User: The site on this FaeA/PapI family transcriptional regulator from Streptomyces is mostly helical, with nonpolar side chains lying among threonines, arginines and aspartates. How can a binder cover the greasy parts while satisfying the polar groups beside them?

The target sequence: MIPSDTRLALIDRATDLVGSHRISPTVLTAFVRHLRRCDLDVREWHLTDDFAASAGMTHYQARPALAQLVHTGLVERTAIQRRINRQDRRLIAYRLAPHDAQEGAGQ

The starting minibinder, 85 residues long: MSELTESEREFEKLKLLLKDIAEHFKKEGVDVKEAAKEFASMVYNIFGGELDESELRELAELFIKEMGLSDSESEEFRKIVEKLQ

Predicted starting complex, target first:
Amino acid sequence: MIPSDTRLALIDRATDLVGSHRISPTVLTAFVRHLRRCDLDVREWHLTDDFAASAGMTHYQARPALAQLVHTGLVERTAIQRRINRQDRRLIAYRLAPHDAQEGAGQ
Amino acid sequence: MSELTESEREFEKLKLLLKDIAEHFKKEGVDVKEAAKEFASMVYNIFGGELDESELRELAELFIKEMGLSDSESEEFRKIVEKLQ
């Protein structure tokens, strides 16, 4: 379940983005599925494959979806360090952007 | 300030979002089965099943109207949404 303190802000922003044709409804729906699966920790960073799994899409579908979500400001992107197979790797990760960051305001 | 719940405000704003989504699907000629799946996914994932039957029916009828579905398409839409409850 998406936390209730997030739902109103998400609906407002999503309405603006869909109404102005800045996000496709299919990408928005996939993102909402992802957020429900993250309901205990919506602020955690997720890799492309984590998003794809939780959103119910392939890796190939997830990459352009995340690009659109980042472009609209719904999602923020960063580099993280993660140990994989005993090696530190620099990976690109994604999470729900804070409401203030979505509007361009500081936190 | 009113004692209206945040949930009631969310419901009214969800109607606006669903109208925009339905208009997109209408323009793109999205199949009724896919439209019903996307509708149900949006509603259930945002509210987590917190809507009663009356509220869900209201959202579904709004979406059907905005998409301009035929009578047979509307019936198929309703059946799919009800199955996903």

Advisor: Burying nonpolar surface is generally favorable, but a polar group that loses its water needs a new partner, so each substitution is a question of both shape and chemistry. All structures and binding effects here come from computer modelling rather than measurement.

User: The first step is E38Q, in the binder's second helix. What happens?

Advisor: Predicted binding is improved, and this becomes the current lead. The starting design has no reliable placement on the target, whereas the variant docks with Q38 hydrogen bonding to target T26 and T29. An amide can donate as well as accept hydrogen bonds and is cheaper to desolvate than a carboxylate, which may suit these threonines.

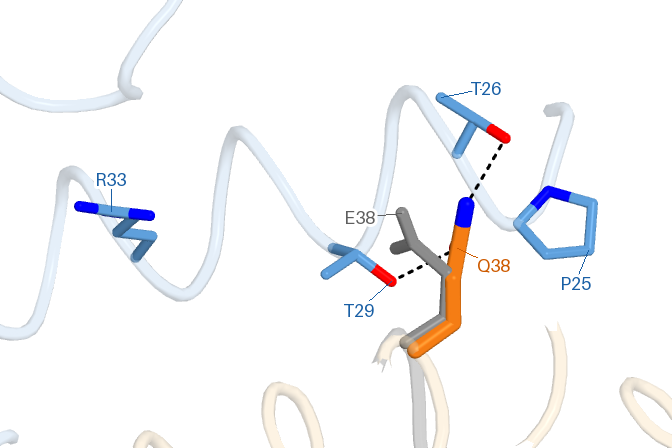
E38Q near target P25, T26, T29 and R33, with the old side chain in gray, the new one in orange and target residues in blue. Only one of the repeated predictions is pictured each time, with dashes for its possible hydrogen bonds; the description keeps to bonds found in a majority of the models.

User: What about M42F, a turn along that helix?

Advisor: It is predicted to be neutral, so M42 stays. Methionine lies against target L28, T29 and V32. Phenylalanine keeps L28 and V32, while binder Q38 loses its hydrogen bond to T29. The patch seems to accept either hydrophobic side chain.

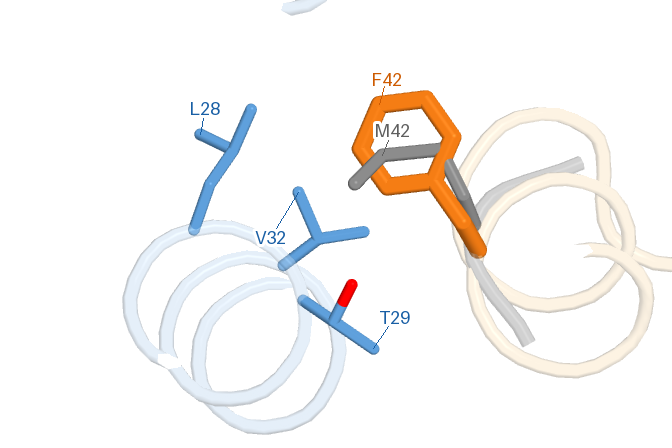
M42F with target L28, T29 and V32.

User: And E6H, in the first helix?

Advisor: This substitution is expected to enhance affinity and joins the current lead. Glutamate only grazes target S4 and D5. Histidine hydrogen bonds to S4 and rests against S4 and L8, and binder E10 gains a hydrogen bond to S4 too. The benefit could come from these contacts or from removing a negative charge near D5.

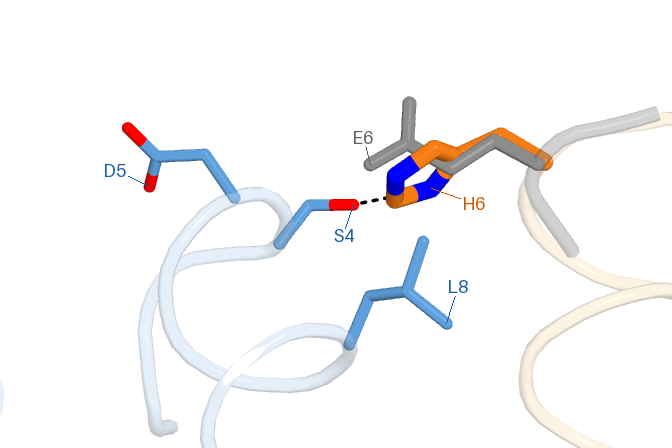
E6H beside target S4, D5 and L8.

User: Suppose the same position changes again, with H6R.

Advisor: Predicted binding is unchanged, and H6 is kept. Arginine hardly reaches target S4 and D5, and the bond from binder E10 to S4 disappears. Since it does about as well without those hydrogen bonds, removal of the glutamate is the likelier reason for the previous gain.

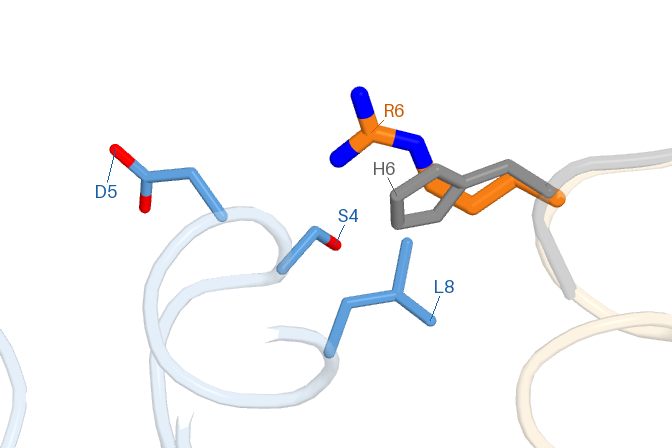
H6R beside target S4, D5 and L8.

User: What does L16Y do, further along the first helix?

Advisor: The predicted effect is neutral, leaving L16 in place. Leucine and tyrosine both just brush target T15, so the ring and its hydroxyl find no new partner.

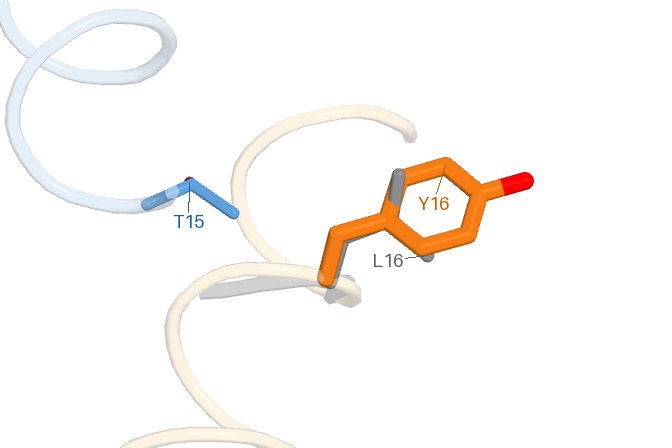
L16Y with target T15.

User: How does E50D fare, in the loop after the second helix?

Advisor: It is predicted to impair binding and is dropped. Glutamate forms a salt bridge with target R7 and leans on M1. Aspartate, one methylene shorter, keeps the bridge but loses M1. Elsewhere, binder H6 loses its hydrogen bond to target S4, while binder H24 and S41 gain bonds to the target's V18 backbone and R33, respectively. Reach may matter as well as charge, though these scattered shifts blur the cause.

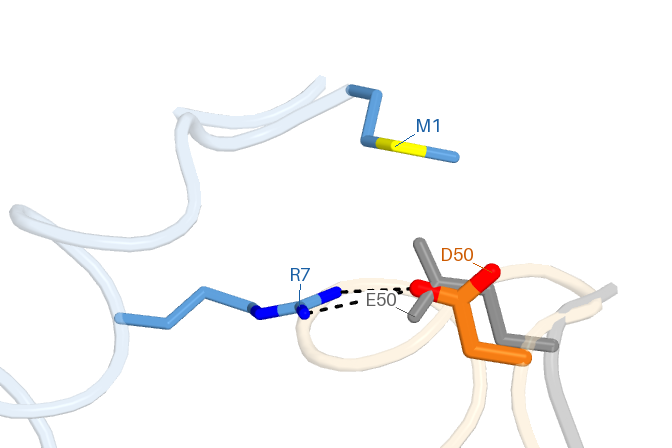
E50D with target M1 and R7.

User: The next step combines L17H in the first helix with G48W and E50Q in the loop. What is the result?

Advisor: Predicted binding is much weaker, and none is adopted. In the current lead, L17 nestles among target A14, T15, V18 and L28, G48 skims target R36, and E50 pairs with target R7. The variant cannot be placed with confidence, and this step alone cannot say which substitution is responsible.

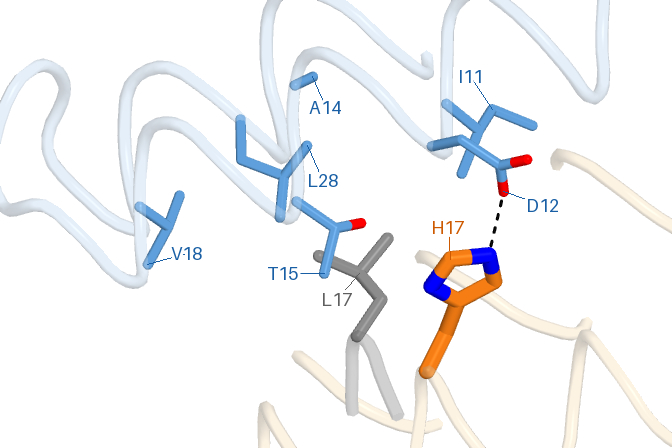
L17H, from the combined step, among target I11, D12, A14, T15, V18 and L28.

User: What about L17F and F25W in the first helix, together with E50K?

Advisor: The set is predicted to be strongly deleterious, so the current lead stands. No dependable complex emerges. Larger rings replace binder L17 in its mostly nonpolar patch and F25 against target P25, while lysine puts a positive charge where glutamate meets target R7. Crowding and repulsion are both plausible, but their shares cannot be separated.

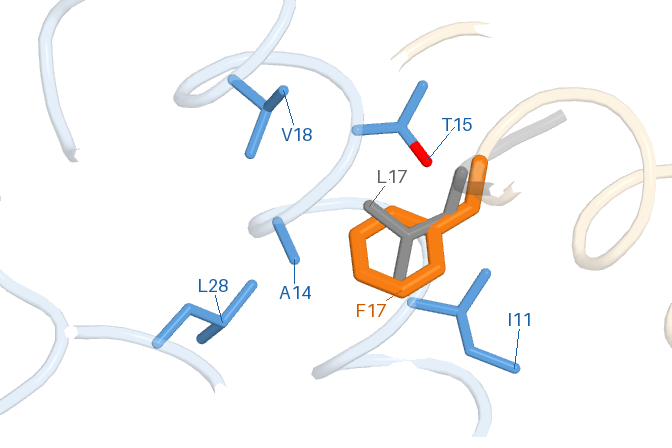
L17F among target I11, A14, T15, V18 and L28.

User: Back at binder position 16, what follows from L16E?

Advisor: Predicted binding stays about the same, and leucine remains. Glutamate makes the same glancing contact with target T15, so this looks like a permissive edge position. Binder H6 also loses its hydrogen bond to target S4, again suggesting that this bond contributes little.

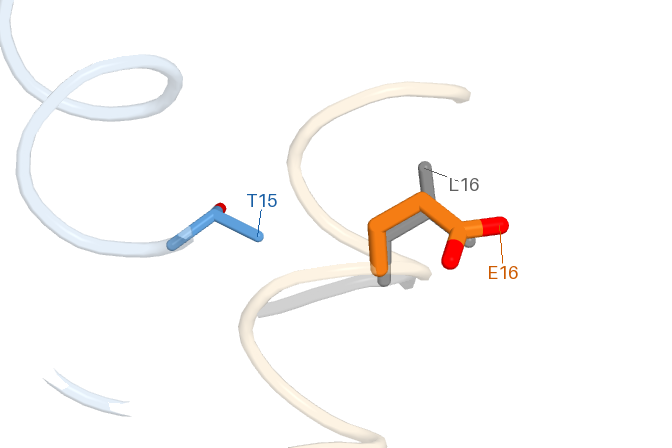
L16E with target T15.

User: And E50Q by itself?

Advisor: It is expected to reduce affinity, so E50 is retained. Glutamine has similar length but no charge. It loses the salt bridge and scarcely touches target M1 and R7, and binder L17 slips away from target T15. Taken with E50D, this suggests that the position needs both glutamate's charge and its reach.

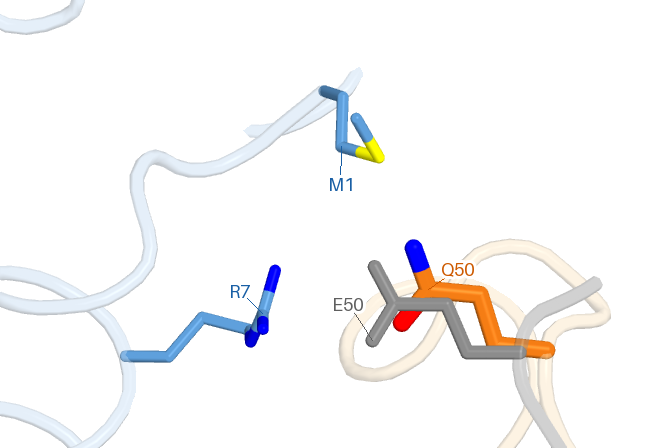
E50Q with target M1 and R7.

User: What does L17H do alone?

Advisor: Predicted binding is sharply reduced, and L17 stays. With histidine replacing the leucine that sits against target A14, T15, V18 and L28, the binder has no credible docked position. A polar ring is probably a poor match for these methyl-rich side chains. This substitution could account for the earlier triple containing it, leaving the effect of G48W unknown.

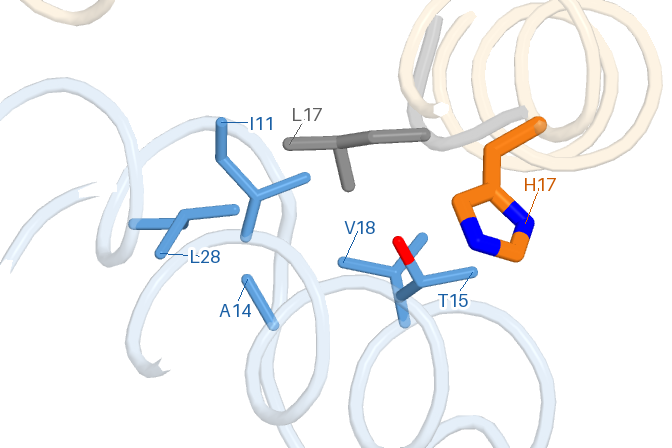
L17H laid onto the earlier design's pose, with target I11, A14, T15, V18 and L28.

User: How about K13L, one turn earlier in that helix?

Advisor: It is predicted to be deleterious and is not kept. Lysine lies along target L8 and D12 and forms a salt bridge with D12. Leucine touches both and adds I11, but cannot pair with the acid. The extra nonpolar contact may not repay the cost of covering an unpartnered carboxylate.

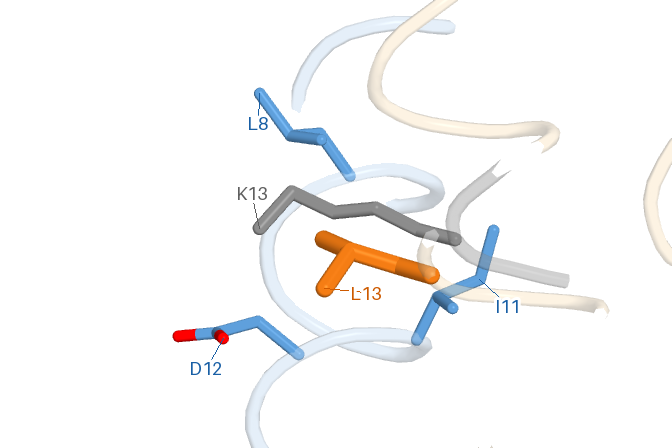
K13L with target L8, I11 and D12.

User: What comes of D20N, also in the first helix?

Advisor: Predicted binding is much stronger, making this the current lead. Aspartate simply rests on target V18. Asparagine contacts V18 and G19 and hydrogen bonds to the backbone of T15. Its amide can donate to a backbone carbonyl, which a charged aspartate cannot, and that probably explains so large a gain from so small a change in shape.

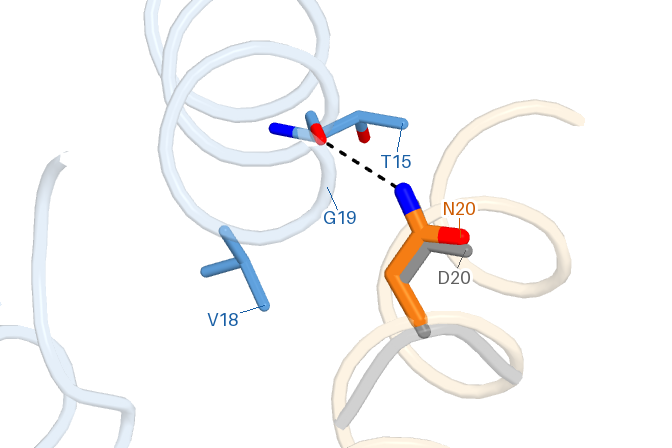
D20N with target T15, V18 and G19.

User: And H24A, a turn further on?

Advisor: No real change in affinity is expected, so H24 stays. Alanine touches target P25 just as histidine does, which implies that the ring adds little here.

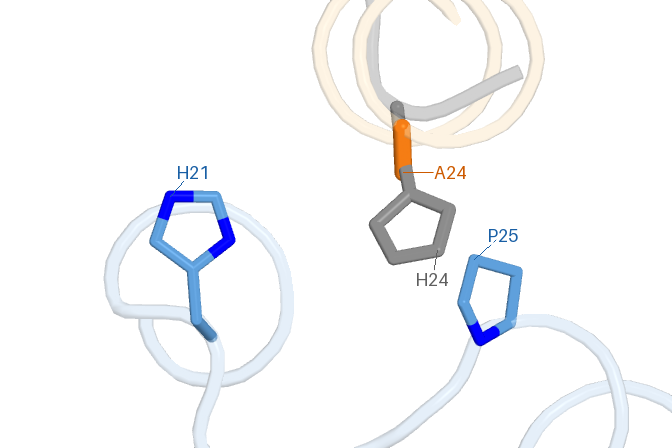
H24A with target H21 and P25.

User: Now L14F, N45S and K65A come together, in the first, second and third helices. How do they do?

Advisor: The combination is predicted to be beneficial, and all three enter the current lead. Binder L14 hardly meets target I11, whereas F14 settles against it. N45 contacts target V32, R33 and R36, while S45 keeps only V32. Position 65 has no lasting target contact either way, and binder Q38 loses its hydrogen bond to target T26. Better coverage of I11 is a reasonable guess, but no variant isolates it.

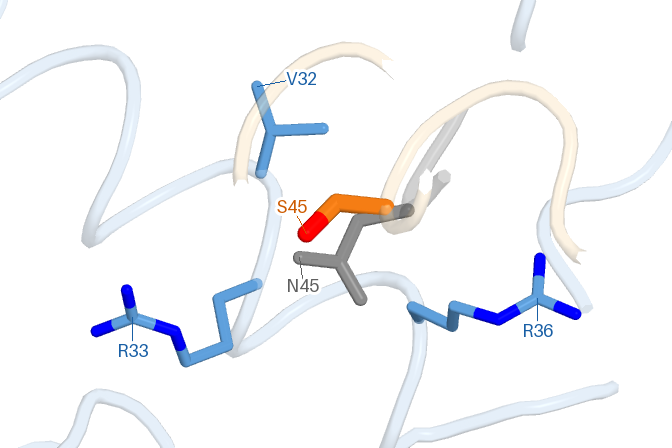
N45S with target V32, R33 and R36.

User: What happens with K13A on this background?

Advisor: It is predicted to be neutral, and K13 is retained. Alanine gives up the salt bridge to target D12 and only skirts L8, I11, D12 and T15. Losing that bridge therefore seems insufficient to explain K13L. Perhaps leucine shields D12 from water while alanine leaves it solvated, although the two steps start from different leads.

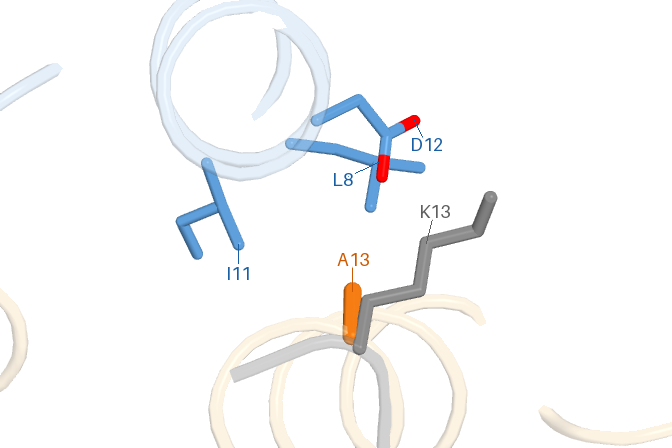
K13A with target L8, I11 and D12.

User: And L17W?

Advisor: Tryptophan is predicted to impair binding severely and is rejected. Leucine in the current lead fits against target A14 and T15, but the variant yields no trustworthy bound arrangement. The indole is probably too bulky. Together with L17H, this points to a spot that prefers a compact aliphatic side chain.

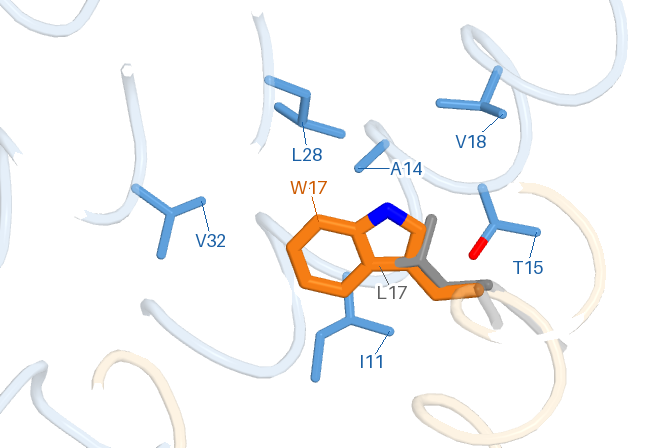
L17W among target I11, A14, T15, V18, L28 and V32.

User: Which design comes out best overall, and what does this target want from a binder?

Advisor: The best carries E6H, L14F, D20N, E38Q, N45S and K65A. Its predicted binding is far stronger than that of the start, and its interface is modelled with confidence.

Its sequence: MSELTHSEREFEKFKLLLKNIAEHFKKEGVDVKEAAKQFASMVYSIFGGELDESELRELAELFIAEMGLSDSESEEFRKIVEKLQ

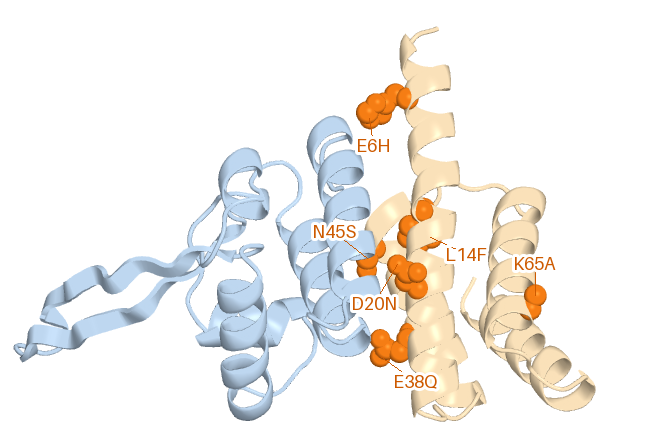
The whole final complex, with the target in pale blue, the binder in pale orange and side chains that differ from the start as orange spheres.

The predictions favor a closely fitted nonpolar center, most clearly leucine at binder position 17 against target A14 and T15. Around it, binder F14 and I46 cover target I11, binder M42 spans target L28, T29 and V32, and binder I21, H24 and F25 gather at target P25, though several of these are never tested alone.

Around that center, they favor neutral amides at binder positions 20 and 38, bonding to the target's T15 backbone and T29, and glutamate at 50 to reach target R7. Histidine or arginine serves at binder position 6, while 16, 24 and 42 tolerate the replacements tried.

They argue against acids at binder positions 6, 20 and 38, leucine at 13 beside target D12, a shorter or uncharged side chain at 50 and, above all, polar or bulky rings at 17.